The surface our binder covers is part greasy and part charged: a helix and neighboring strands supply hydrophobic side chains, with acidic and basic residues around them. It belongs to a FeoA-like domain-containing ferrous iron transporter protein from Lactobacillales.

Here is the target: MKLLELKLKEEAVIKKVAHPDEQMNQRLLDLGFYAGGRVKMVLISPKKDPKAYEVRGTVIAIRNDDAKYIEVEVEE

And here is the starting antibody Fv: VH: QVQLVQSGAEVKKPGASVKVSCKASGYTSTYDYMNWVRQAPGQGLEWMGEISLNSGFTYYDEKFQGRVTMTRDTSISTAYMELSRLRSDDTAVYYCARSGFIVNSPRDYWGQGTTVTVSS VL: DIQMTQSPSFLSASVGDRVTITCRASQSISNYLAWYQQKPEKAPKRLIYKASTLQSGVPSRFSGSGSGTEFTLTISSLQPEDFATYYCQQVFSYPYTFGQGTKLEIK

Backbone model:
Amino acid sequence: MKLLELKLKEEAVIKKVAHPDEQMNQRLLDLGFYAGGRVKMVLISPKKDPKAYEVRGTVIAIRNDDAKYIEVEVEE
Amino acid sequence: QVQLVQSGAEVKKPGASVKVSCKASGYTSTYDYMNWVRQAPGQGLEWMGEISLNSGFTYYDEKFQGRVTMTRDTSISTAYMELSRLRSDDTAVYYCARSGFIVNSPRDYWGQGTTVTVSS
Amino acid sequence: DIQMTQSPSFLSASVGDRVTITCRASQSISNYLAWYQQKPEKAPKRLIYKASTLQSGVPSRFSGSGSGTEFTLTISSLQPEDFATYYCQQVFSYPYTFGQGTKLEIK
Repeated sequence: MKLLELKLKEEAVIKKVAHPDEQMNQRLLDLGFYAGGRVKMVLISPKKDPKAYEVRGTVIAIRNDDAKYIEVEVEE
Repeated sequence: QVQLVQSGAEVKKPGASVKVSCKASGYTSTYDYMNWVRQAPGQGLEWMGEISLNSGFTYYDEKFQGRVTMTRDTSISTAYMELSRLRSDDTAVYYCARSGFIVNSPRDYWGQGTTVTVSS
Repeated sequence: DIQMTQSPSFLSASVGDRVTITCRASQSISNYLAWYQQKPEKAPKRLIYKASTLQSGVPSRFSGSGSGTEFTLTISSLQPEDFATYYCQQVFSYPYTFGQGTKLEIK
């Protein structure tokens, strides 16, 4: 499933990060968005864009246009 | 250091269109966002919308939907805002403002503003 | 849309005064609030982001506080160069609305 599809407070493990821009992929990696990394949905704005995620203990808000390239798997 | 330089002042008649440019120089990232903000004489700041300089994705304030078009040309590091069907109450200074892809983050750069006057 | 309401709209103060400007959001915006200073015929300058984080190069007499729906900008000892109009802006949800502004003048 896509990262941006997580419900509020839902946690997941990142499966894939494949932004078409290589510099963006590196930037996302540096922030903690990489395969095997953990992520949590922490804020959903009224328009559902942007959204905020907790990754590596830091809250990062990004727009859906950038987050749509991140695939996750929800932990059970 | 990023510097944003906007196109010069414009005088337009009601019903016309205006296209304001905003050229970036210095260090620029491929994934910043360009915001457009206007200010009518004696009035406050009004956010118009933004464009992803990477993808061209846009979000416009509903007030301007249907009249505003934001574009960019990455080859010349320039963003554009076009406002159509101009009215006298579109008279304002139009600013471009560059921010990062992380919302609520330290990147904040503003152009000098472009005065657009709409009069008969 | 999230509406931002500033108070007061107009403030007269003397150099050395402690000045407080408030901004209220129509719904919770967490800490997604910025403060701007604008001098006549100049572009706005962001002073504070994340409600309380000072922009690099901004004097320490400026501070911000609050979260949720109520926020304050404080100038601890007003200087002559601080006479300007101040705006808050929320960046929580599209559209990224500004408050109506607070004009700070010399008494």

Every structure and outcome here is a computational prediction, with no assay behind it. H: and L: mark the binder's heavy and light chains, target residues have no prefix, and numbering is sequential along each chain. Each step mutates the best design so far, which we call the template.

We begin with L:F92H in CDR-L3, where the phenylalanine rests against Leu43, Ser45 and Pro46. When this is modeled, the complex is strongly destabilized. No reliable pose emerges; perhaps histidine is too polar for this patch.

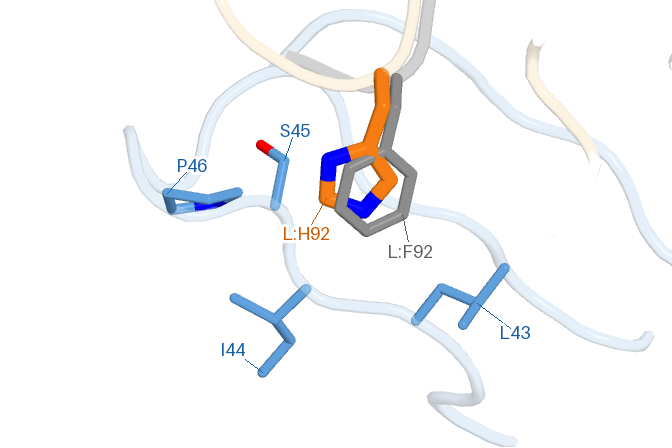
L:F92H laid onto the template's pose near Leu43, Ser45 and Pro46, with the old side chain gray, the new one orange and target residues blue. Throughout, dashed lines are the polar contacts of just the one model drawn; the text counts only contacts that most of the models share.

Next is H:G100D in CDR-H3, where the glycine backbone hydrogen-bonds to Arg63. The variant gains predicted affinity and becomes the template. Aspartate keeps that bond and adds a salt bridge to Arg27, so matching charge probably helps.

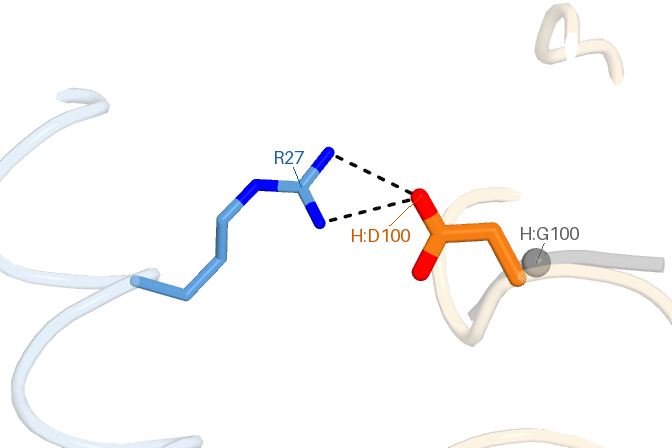
H:G100D beside Arg27.

On this template we revisit L:F92H, with the phenylalanine now touching Ser45 and Pro46. With histidine included, the binder is expected to fall far short of the template. The new ring reaches Leu43, Ser45 and Pro46, so contacts alone don't explain the loss; polarity might.

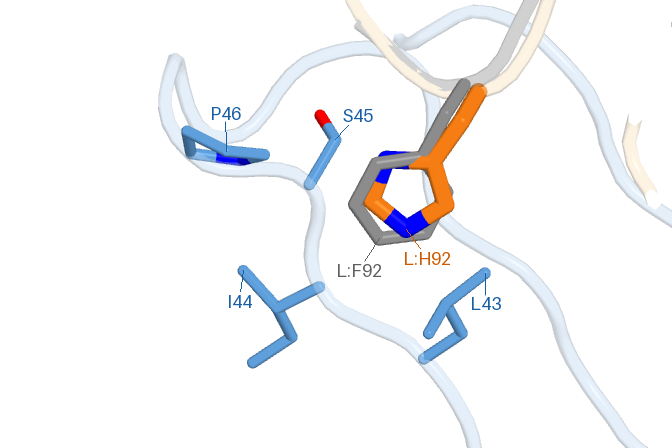
L:F92H with Leu43, Ser45 and Pro46.

H:F101P replaces a CDR-H3 ring nestled among Met24, Arg27, Leu28 and Ile62. The modeled complex is much less stable. Proline retains the backbone bond to Arg63 and touches Met24 and Asp66, while CDR-H1 contacts rearrange. It probably cannot fill the hydrophobic space the ring leaves.

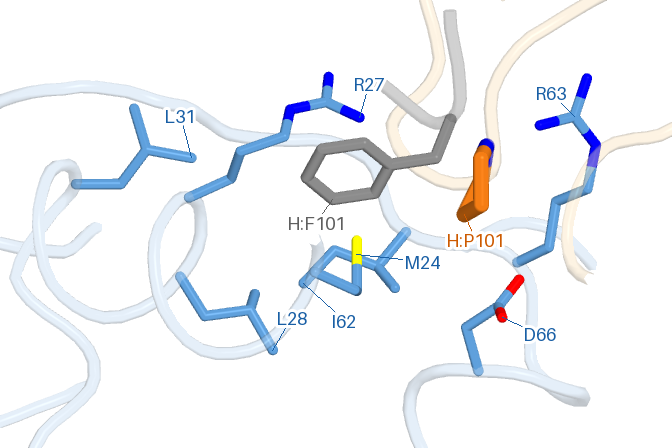
H:F101P among Met24, Arg27, Leu28, Ile62, Arg63 and Asp66.

L:F92M takes us back to the ring against Ser45 and Pro46. Predicted affinity drops. Methionine contacts Leu43 instead, suggesting that a flexible hydrophobic chain is no substitute for a flat, nonpolar face against proline.

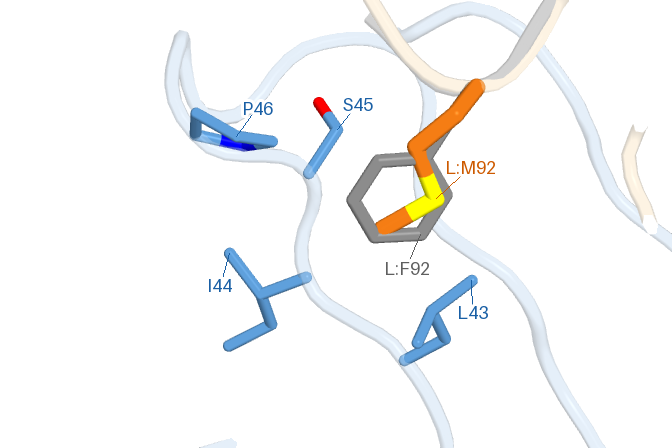
L:F92M with Leu43, Ser45 and Pro46.

Now consider H:I102L in CDR-H3, where isoleucine lies against Leu31 and Ile60. Carrying leucine, the binder is predicted to underperform the template. The Leu31 contact survives, but Ile60 is lost, and H:Phe101 loses Ile62. Moving a branch along the side chain seems enough to loosen the fit.

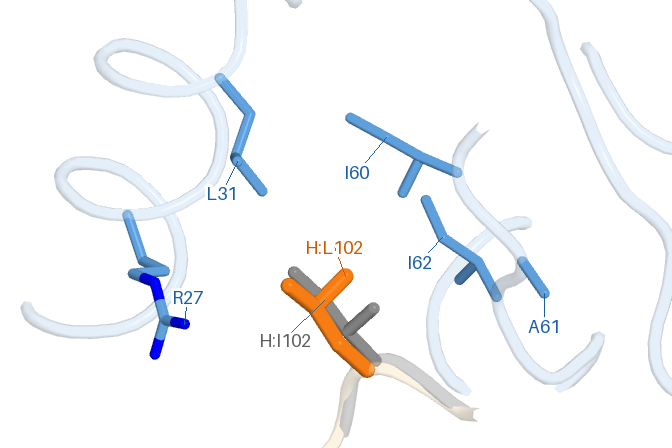
H:I102L near Leu31, Ile60 and Ile62.

H:Y33Q changes a CDR-H1 tyrosine that leans on Arg63 and Asp66 and hydrogen-bonds to the latter. In the model, the complex is severely destabilized. We get no trustworthy pose, but glutamine presumably cannot combine the ring's packing with the hydroxyl's reach.

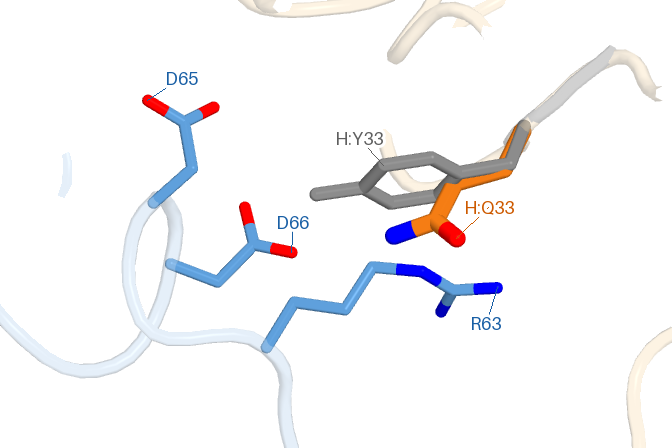
H:Y33Q overlaid on the template's pose, with Arg63, Asp65 and Asp66.

The next step is H:V103F. This CDR-H3 valine touches Pro50, Ala61 and Arg63, and pairs backbone to backbone with Ala61. The predicted loss of affinity is large. The variant cannot be placed confidently; a bulky ring may force those backbones apart.

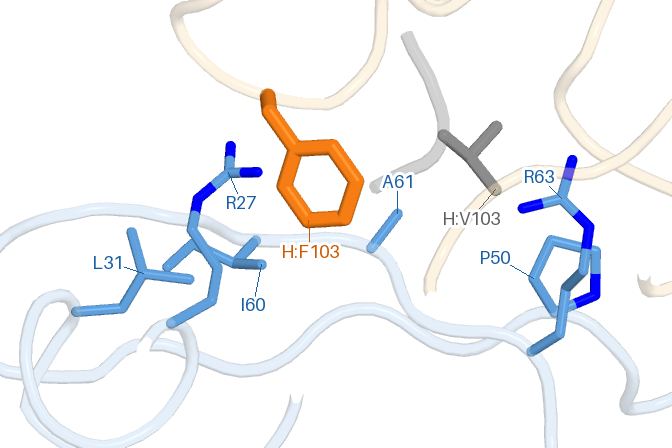
H:V103F overlaid on the template's pose, with Pro50, Ala61 and Arg63.

With H:Y33G we return to the tyrosine against Arg63 and Asp66. As long as glycine is there, the binder is expected to trail the template badly. Its pose is uncertain, though the loss fits a need for the tyrosine's ring, hydroxyl or both.

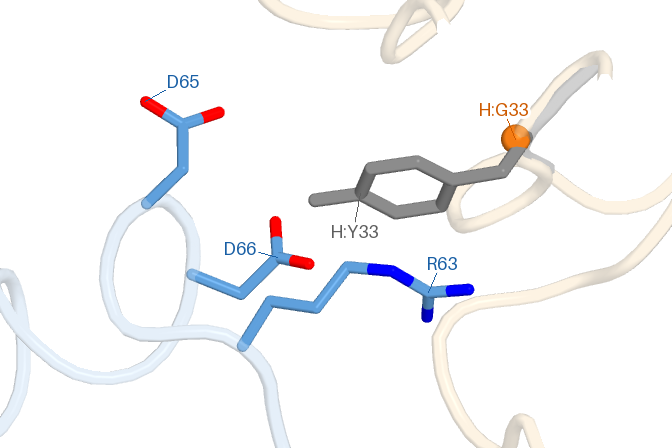
H:Y33G overlaid on the template's pose, near Arg63 and Asp66.

In CDR-H2, H:F57Y adds a hydroxyl to a ring lying against Asp65. Once modeled, the complex is destabilized. Tyrosine touches the same residue, so the contacts offer no clear explanation.

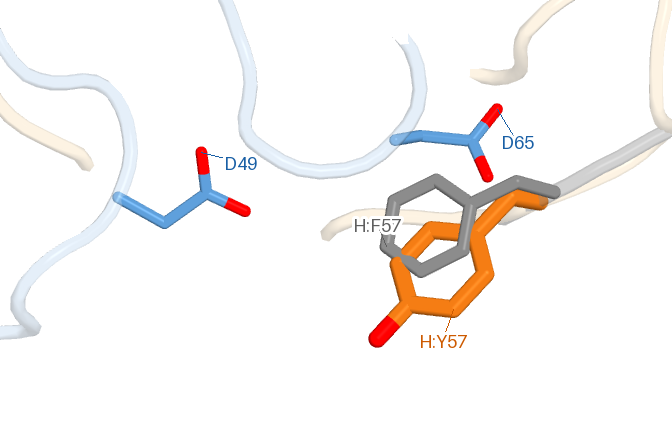
H:F57Y with Asp49 and Asp65.

In the same loop, H:N54S shortens an asparagine that touches and hydrogen-bonds to Asp21. Predicted affinity rises, and this becomes the template, with H:Asp100 retained. Serine still touches Asp21 but lacks the hydrogen bond. The contacts don't account for the gain, though a smaller residue may fit more easily.

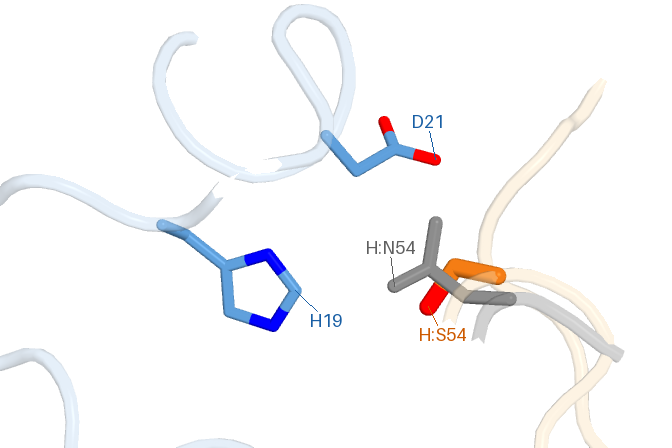
H:N54S with His19 and Asp21.

H:F57N puts an amide in place of the ring against Asp65. With it, the binder is expected to track the template closely, and phenylalanine stays. Asparagine touches and hydrogen-bonds to Asp65, but bonds from H:Asp100 to Arg63 and L:Ser93 to Lys47 disappear. These changes may cancel out.

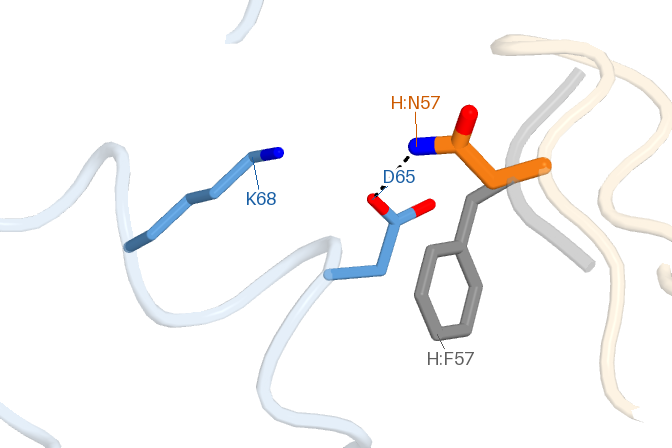
H:F57N with Asp65 and Lys68.

H:V103Y revisits the valine against Pro50, Ala61 and Arg63. Modeling gives a greatly destabilized complex. There is no dependable pose, and as with phenylalanine, crowding is the likely cause.

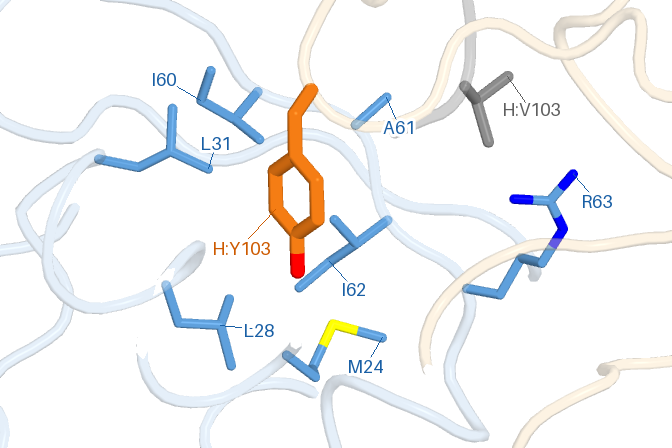
H:V103Y overlaid on the template's pose, near Ile60, Ala61, Ile62 and Arg63.

Over in CDR-L1, L:Y32M replaces a tyrosine spanning Leu43 and Ala61. The variant loses predicted affinity. Methionine keeps only Ala61, while L:Ser30 picks up Leu43, apparently a poor replacement for a broad ring.

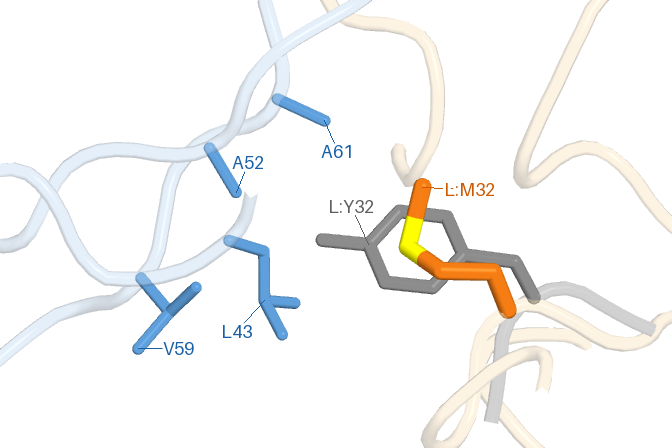
L:Y32M with Leu43, Ala52, Val59 and Ala61.

L:Y96W enlarges the CDR-L3 ring that meets Pro50. With tryptophan included, the binder is predicted to outbind the template, so we carry it forward. Tryptophan still meets Pro50, while H:Tyr59 gains Asp49 and Arg63, and L:Tyr94 gains a backbone hydrogen bond to Lys47. Some heavy-chain contacts with Arg27, Arg63 and Asp66 go, so the benefit may come from resettling the wider interface.

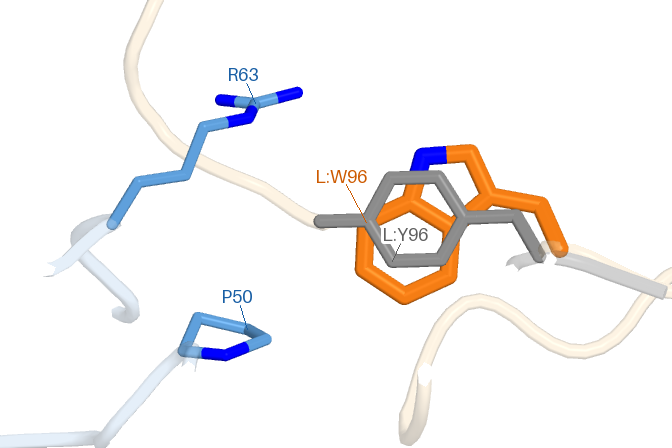
L:Y96W with Pro50 and Arg63.

Next door, L:P95Q changes a proline that only grazes Lys47. The modeled complex is sharply destabilized. Glutamine touches and hydrogen-bonds to Lys47, while distant contacts shift around Asp21, Gln23, Arg27 and Asp65. Proline's rigid ring may hold CDR-L3 in shape, a role the new bond cannot replace.

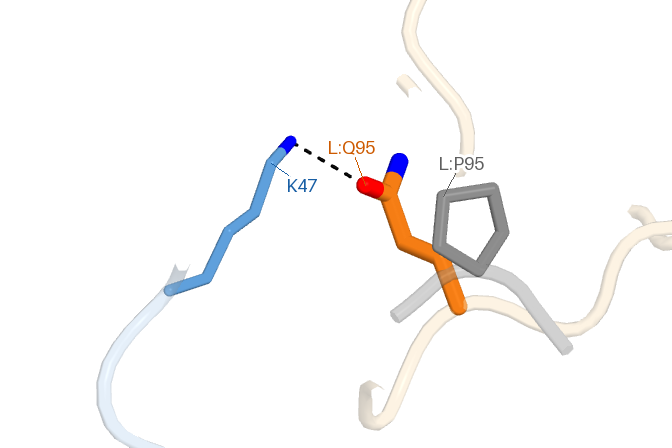
L:P95Q beside Lys47.

The best design overall is H:G100D/H:N54S/L:Y96W, with a confidently modeled interface and far better predicted binding than the start.

Here is its sequence: VH: QVQLVQSGAEVKKPGASVKVSCKASGYTSTYDYMNWVRQAPGQGLEWMGEISLSSGFTYYDEKFQGRVTMTRDTSISTAYMELSRLRSDDTAVYYCARSDFIVNSPRDYWGQGTTVTVSS VL: DIQMTQSPSFLSASVGDRVTITCRASQSISNYLAWYQQKPEKAPKRLIYKASTLQSGVPSRFSGSGSGTEFTLTISSLQPEDFATYYCQQVFSYPWTFGQGTKLEIK

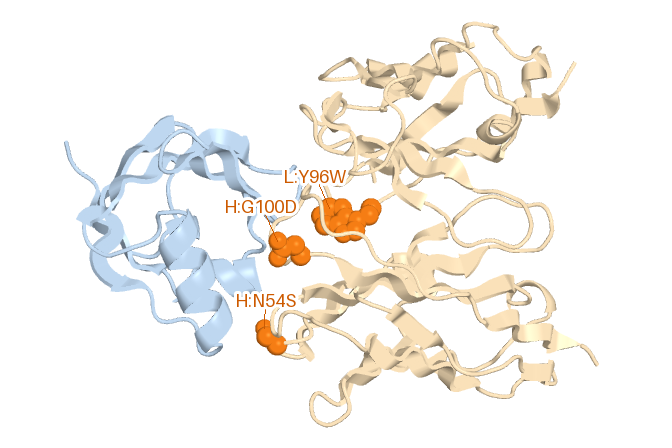
The final complex, with the target pale blue, the binder pale orange and the H:G100D/H:N54S/L:Y96W side chains as orange spheres.

So what does this target want? The predictions favor a closely fitted hydrophobic CDR-H3: aromatic H:Phe101 against the helix, and beta-branched H:Ile102 and H:Val103 along the strand. Around that core, they favor rings: H:Tyr33 at Arg63 and Asp66, L:Tyr32 across Leu43 and Ala61, L:Phe92 at Pro46 and L:Trp96 at Pro50.

They also prefer small, polar H:Ser54 and acidic H:Asp100, although the latter's salt bridge is absent from the final model. H:Phe57 can give way to asparagine, but tyrosine costs predicted affinity. The models argue against putting bulky rings at H:Val103, trading the other contact rings tested for smaller or more flexible side chains, and giving up L:Pro95 for a hydrogen bond.